Side-chain substitutions in an antibody Fv against a Nitrosomonadales pyrimidine/purine nucleoside phosphorylase

Target sequence: MSDRIDNVSVGKKANVFFDGKCVSHSVFFPDGSRKTVGVVLPHSKLTFNVGTPELMEISGGTCQVRIAGESGFKTYAEGSSFSVAANGSFDIHTDADAVHYVCSFG

Starting Fv: VH: QVQLQQPGAELVRPGASVKLSCKASGYTFDEYNINWFKQRPDQGLEWIGRIIIVYNTVHYNQKFKDKAILTVDRSSSTAYMQLSSLTSEDSAVYYCTRDDEGAHIPIDIGYWGQGTSVTVSS VL: DVVMTQTPLSLPVSLGDQASISCRSSQTVVNELGYSDLHWYLQKPGQSPKLLIYKVSYRVSGVPDRFSGSGSGTDFTLKISRVEAEDLGVYFCSQDDKGRYTFGGGTKLEIK

The site spans several of the target's strands and loops. The heavy chain meets target Phe28 through Arg34 and reaches toward Phe48, Glu54 and Phe105. The light chain covers target Gly51 through Pro53, Ala86, Asn87 and the last residue, Gly106. Numbering is sequential along each chain, so it differs from standard antibody schemes.

All structures and binding outcomes here are computed, with nothing measured. Each variant is compared with the reference, meaning the best design so far.

1. Heavy-chain Ile52Leu + light-chain Leu33Ala vs. the reference: a large predicted advantage to the reference. Ile52 rests against target Asp31 and Gly32, and Leu33 against target Gly106. Moving one side chain's branch and shortening the other could loosen both contacts, but the variant cannot be placed reliably enough to tell.

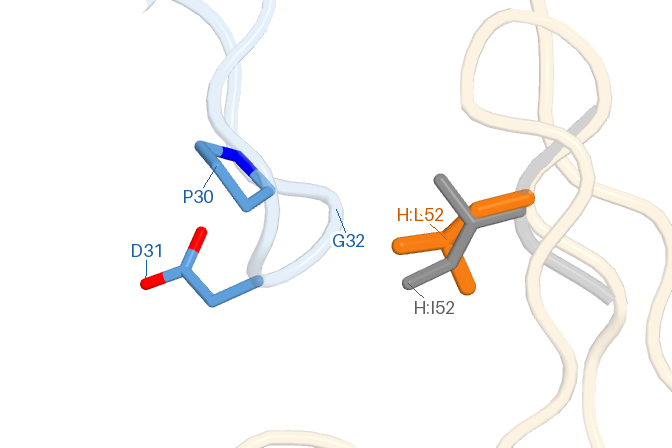
Heavy-chain Ile52Leu near target Pro30, Asp31 and Gly32, with the variant overlaid on the earlier pose (old side chain gray, new one orange, target blue). The close-ups each come from a single predicted structure, whose polar contacts are dashed; the description keeps to bonds found in a majority of the models.

2. For heavy-chain Ile109Thr + light-chain Asn31Val, predicted binding is lower. Ile109 has no stable target contact, while Asn31 hydrogen-bonds to the backbone of target Gly106. Valine's side chain cannot make that bond, a plausible cost, though this variant's pose is also uncertain.

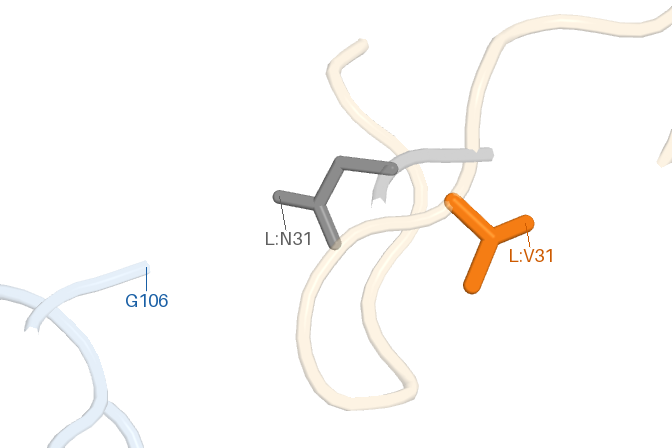
Light-chain Asn31Val beside target Gly106.

3. With heavy-chain Glu31Phe + Ala103Asp, the interface is predicted to bind much better. Phe31 keeps glutamate's contact with target Phe28 and adds Gly11, and an aromatic ring is a natural partner for that exposed phenylalanine. Asp103, like the alanine, only brushes the target, including Arg34. Heavy-chain Tyr55 and His104 also gain hydrogen bonds to target Ser9 and Glu54, respectively. The credit belongs to the pair, and this becomes the reference.

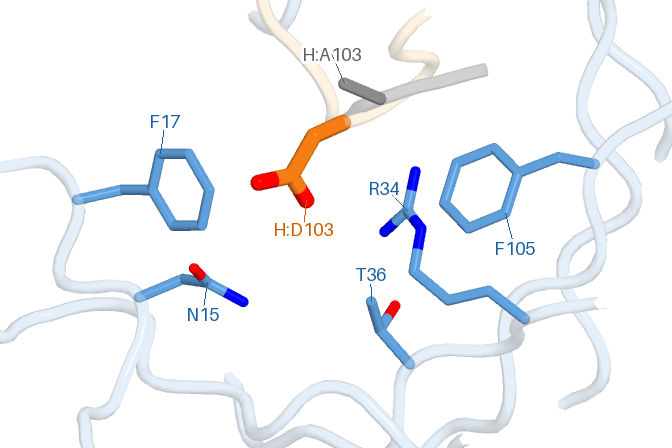
Heavy-chain Ala103Asp among target Asn15, Phe17, Arg34, Thr36 and Phe105.

4. The heavy-chain Pro106Ser + light-chain Tyr35Met change hurts predicted binding. Proline lies against target Asn49, which serine only grazes, while Met35 keeps tyrosine's contact with target Pro53. Heavy-chain Ile105 loses its backbone hydrogen bond to Asn49, and light-chain Tyr54 and Lys55 lose packing, so the cost may be spread across the neighbors.

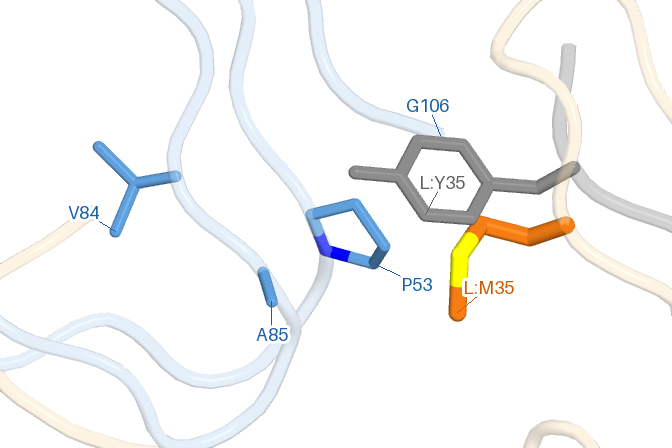
Light-chain Tyr35Met near target Pro53, Val84, Ala85 and Gly106.

5. In a word, the prediction for heavy-chain Pro106Glu + light-chain Leu33Phe is better. In the reference, Leu33 touches target Leu55 and Ser104 through Gly106. The broader ring of Phe33 adds Pro53 and Glu54, and light-chain Tyr35 gains packing and a hydrogen bond at target Ala86. Glu106 gives up most of proline's contact with target Asn49, so the ring is the likelier contributor. Both substitutions carry forward.

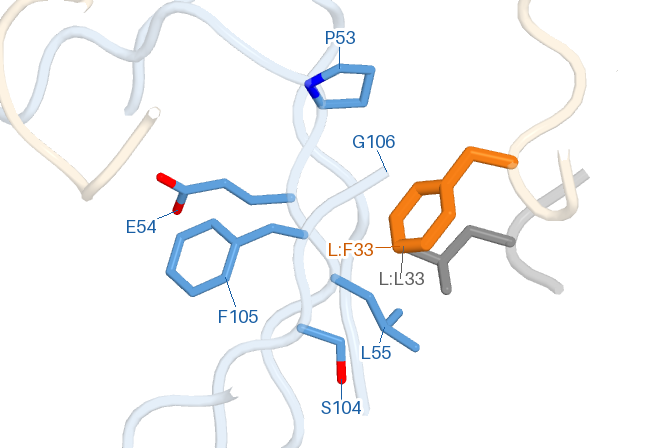
Light-chain Leu33Phe against target Pro53 through Leu55 and Ser104 through Gly106.

6. The heavy-chain Asp103Asn + light-chain Asn31His form is predicted to grip the target less tightly. Asparagine removes a negative charge that sits close to target Glu54, which sounds helpful, but it makes only faint contacts. His31 touches target Gly106 without the hydrogen bond Asn31 makes. Losing that bond may outweigh any relief of repulsion.

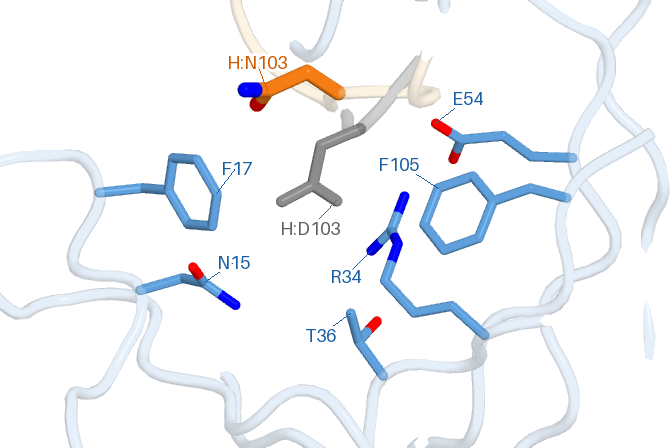
Heavy-chain Asp103Asn near target Phe17, Arg34, Glu54 and Phe105.

7. Heavy-chain Asp100Arg + Glu101Gln vs. the reference: predicted advantage to the variant. Neither residue at position 100 holds a stable target contact. Gln101 swaps glutamate's salt bridge to target Arg34 for a hydrogen bond and still packs there, while heavy-chain Asp103 now forms a salt bridge with that arginine. Perhaps a less acidic loop lets one carboxylate pair more cleanly. This is the new reference.

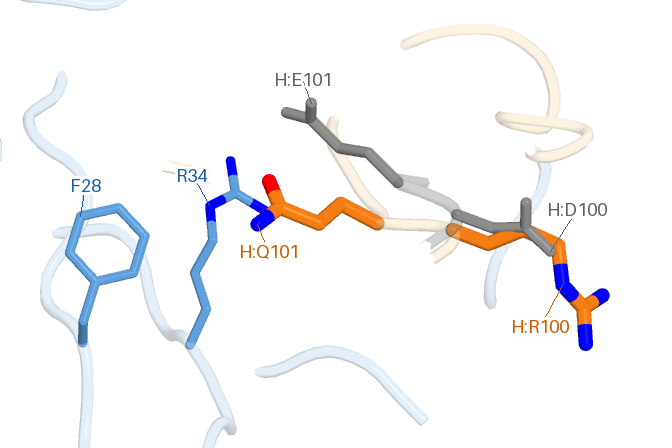
Heavy-chain Asp100Arg + Glu101Gln with target Phe28 and Arg34.

8. For heavy-chain Phe31Met + Ile107Thr, modelled binding is lower. Phe31 spans target Gly11, Lys13 and Phe28, whereas methionine reaches only Phe28. Thr107 touches target Gly51 as isoleucine does, so the missing flat ring is the more visible loss.

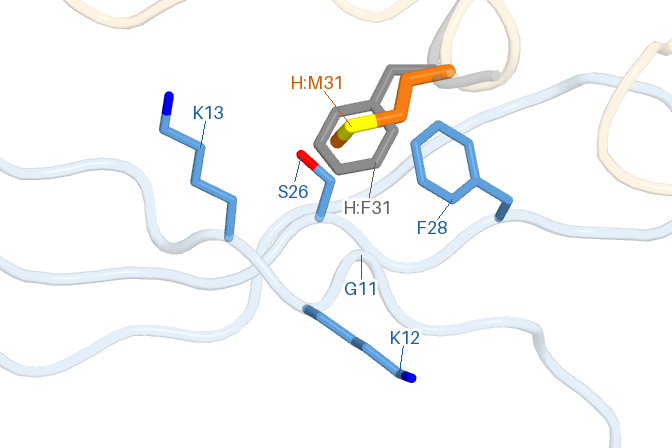
Heavy-chain Phe31Met near target Gly11, Lys13 and Phe28.

9. With heavy-chain Tyr55Ile + light-chain Tyr58Ile, the interface is predicted to bind worse. Tyr55 hydrogen-bonds to target Ser9 and the Phe28 backbone while lying along Phe28 through Pro30. Isoleucine only packs against Ser9 and Phe28, and heavy-chain Phe31 and Asn33 lose contacts too. Ile58 still touches target Ala86 and Asn87, which points toward position 55.

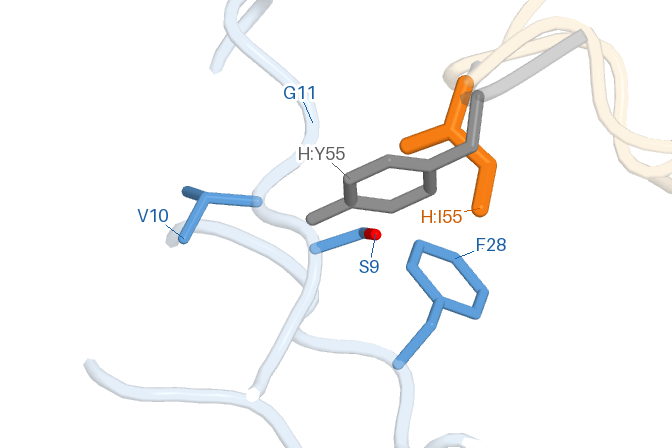
Heavy-chain Tyr55Ile near target Ser9, Val10, Gly11 and Phe28, with the old binder overlaid on the new pose.

10. The light-chain Phe33Tyr + Tyr35Arg change badly hurts predicted binding. Tyr33 loses target Pro53, Glu54 and Phe105, perhaps because its hydroxyl fits poorly there. Arg35 keeps target Pro53 but trades the Ala86 contacts for a hydrogen bond to Gly106. Light-chain Asn31 loses its own bond to Gly106, and the salt bridge from heavy-chain Asp103 to target Arg34 disappears.

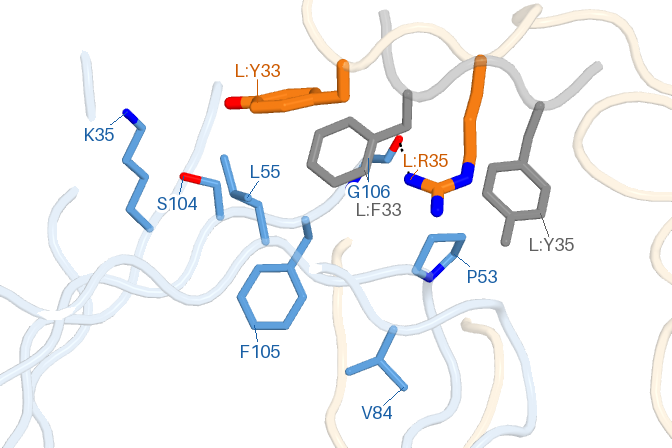
Light-chain Phe33Tyr + Tyr35Arg near target Pro53, Leu55, Phe105 and Gly106.

11. Summed up, the prediction for light-chain Phe33Ile + Lys55Arg is much worse. The smaller Ile33 misses target Ser104 and Phe105. Arg55 keeps lysine's hydrogen bond to target Gly106 but leaves Pro53. The Asp103 salt bridge goes again, along with the bonds from heavy-chain Ile105 to target Asn49 and light-chain Tyr35 to target Ala86, suggesting a wider shift in fit.

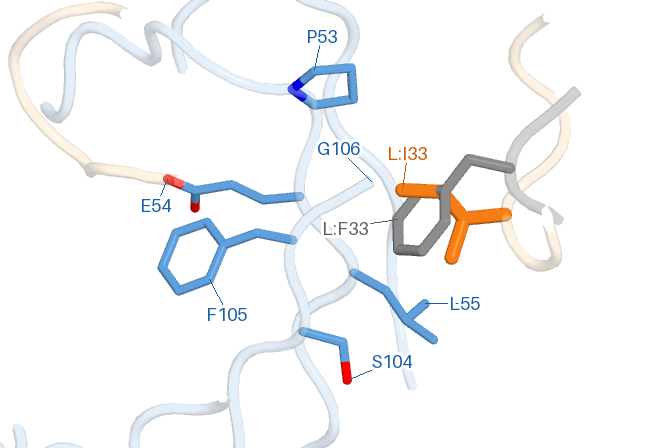
Light-chain Phe33Ile against target Pro53 through Leu55 and Ser104 through Gly106.

12. The heavy-chain Asp103Thr + light-chain Phe33Gly form is expected to grip far less tightly. Neutral threonine cannot form the salt bridge to target Arg34 and also loses Phe17. Gly33, with no side chain, makes no lasting contact, and light-chain Tyr35 lets go of target Ala86. Either substitution could be costly.

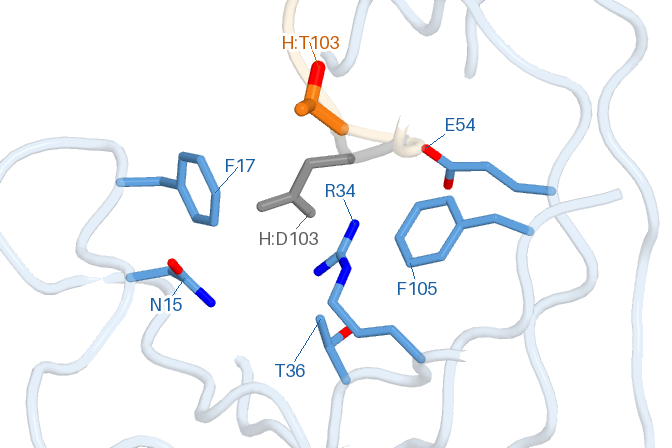
Heavy-chain Asp103Thr near target Phe17, Arg34, Glu54 and Phe105.

13. Heavy-chain Gly102Ile + light-chain Tyr35Ile vs. the reference: a large predicted advantage to the reference. Ile102 keeps glycine's backbone hydrogen bond to target Arg34 and adds packing on Gly51 and Thr52. However, Ile35 retains only target Pro53, light-chain Phe33 slips off Pro53 and Glu54, and the Asp103 salt bridge breaks. The added bulk may crowd the loop, or the missing tyrosine may be responsible.

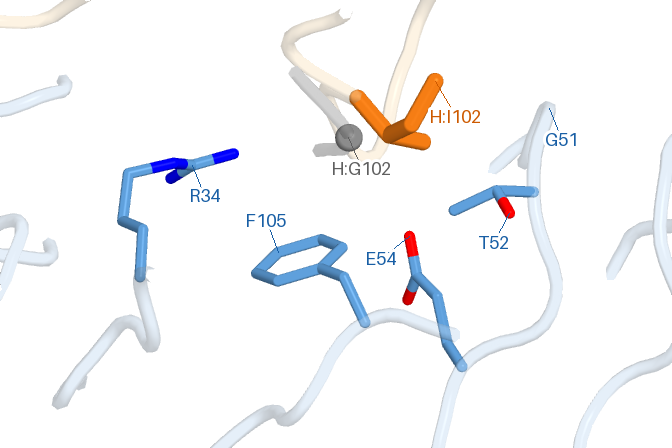
Heavy-chain Gly102Ile near target Arg34, Gly51 and Thr52.

14. For light-chain Phe33Leu + Tyr35Phe, predicted binding is much lower. Leu33 covers only target Leu55, Phe105 and Gly106. Phe35 touches target Pro53 and Ala85 but has no hydroxyl to bond with the Ala86 backbone. Light-chain Tyr54 shifts from target Gly51 to Thr52 and Ala86, and the Asp103 salt bridge is lost. Staying hydrophobic does not seem enough for this pair.

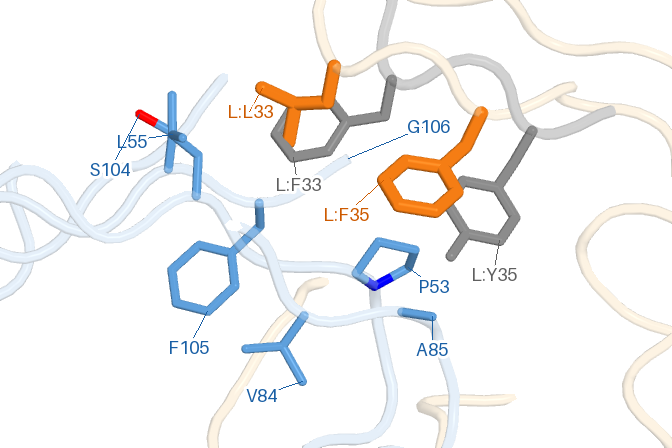
Light-chain Phe33Leu + Tyr35Phe near target Pro53, Leu55, Ala85 and Phe105.

15. With heavy-chain Arg50Ser + Tyr55Phe, the modelled interface binds worse. Arg50 only skims target Asp31, and serine makes no stable contact. Phe55 preserves the packing along target Phe28 through Pro30 and touches Val8 and Ser9, but the hydrogen bonds vanish. Together with variant 9, that suggests the hydroxyl matters.

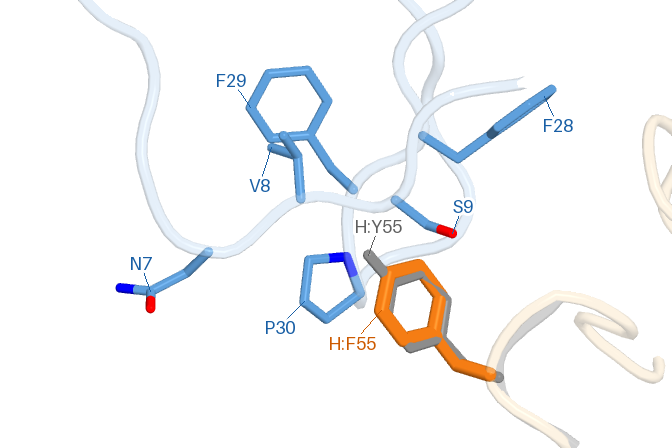
Heavy-chain Tyr55Phe beside target Val8, Ser9 and Phe28 through Pro30.

16. The heavy-chain Phe31Leu + Ile107Trp change hurts predicted binding. Leucine, like methionine earlier, holds target Phe28 but misses Gly11 and Lys13. Trp107 adds target Val50 to the Gly51 contact, apparently without making up the difference.

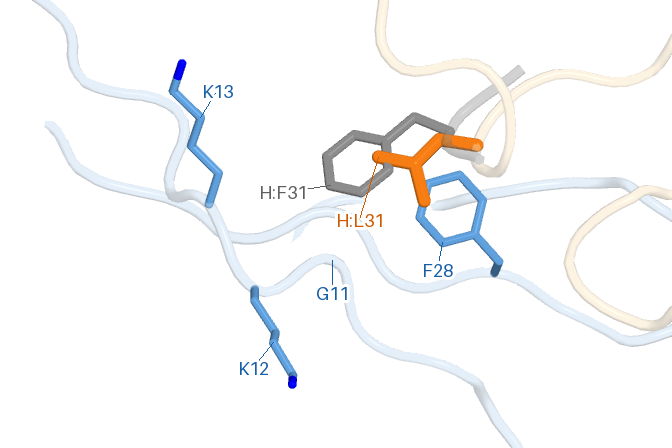
Heavy-chain Phe31Leu near target Gly11, Lys13 and Phe28.

The best design overall is variant 7, with heavy-chain Glu31Phe + Asp100Arg + Glu101Gln + Ala103Asp + Pro106Glu and light-chain Leu33Phe. Its modelled interface is confident, and it is predicted to bind much better than the start.

Final Fv: VH: QVQLQQPGAELVRPGASVKLSCKASGYTFDFYNINWFKQRPDQGLEWIGRIIIVYNTVHYNQKFKDKAILTVDRSSSTAYMQLSSLTSEDSAVYYCTRDRQGDHIEIDIGYWGQGTSVTVSS VL: DVVMTQTPLSLPVSLGDQASISCRSSQTVVNEFGYSDLHWYLQKPGQSPKLLIYKVSYRVSGVPDRFSGSGSGTDFTLKISRVEAEDLGVYFCSQDDKGRYTFGGGTKLEIK

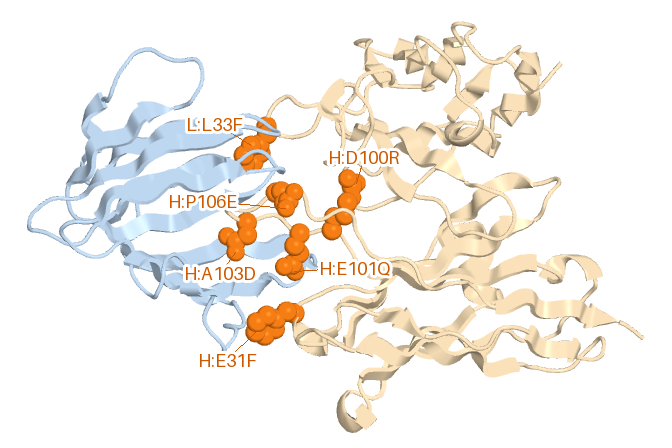
The final complex, with the target pale blue, the binder pale orange and side chains that differ from the start as orange spheres.

So what does this target want? Every substitution comes paired, so single-position preferences are inferences. The predictions favor phenylalanine at heavy-chain 31, across target Gly11, Lys13 and Phe28, and at light-chain 33, across target Pro53 through Leu55 and Ser104 through Gly106. They favor tyrosine at heavy-chain 55 and light-chain 35, where packing combines with hydrogen bonds to the target backbone, and asparagine at light-chain 31 for target Gly106.

Around target Arg34, the favored heavy-chain arrangement is neutral Gln101, small Gly102 and acidic Asp103. Heavy-chain His104 and Ile105 also contact target Phe17 and hydrogen-bond to the target, though no variant tests them. On these predictions, avoid replacing the two phenylalanines with non-aromatic residues, stripping the hydroxyls from those two tyrosines, or adding bulk at the expense of existing polar contacts.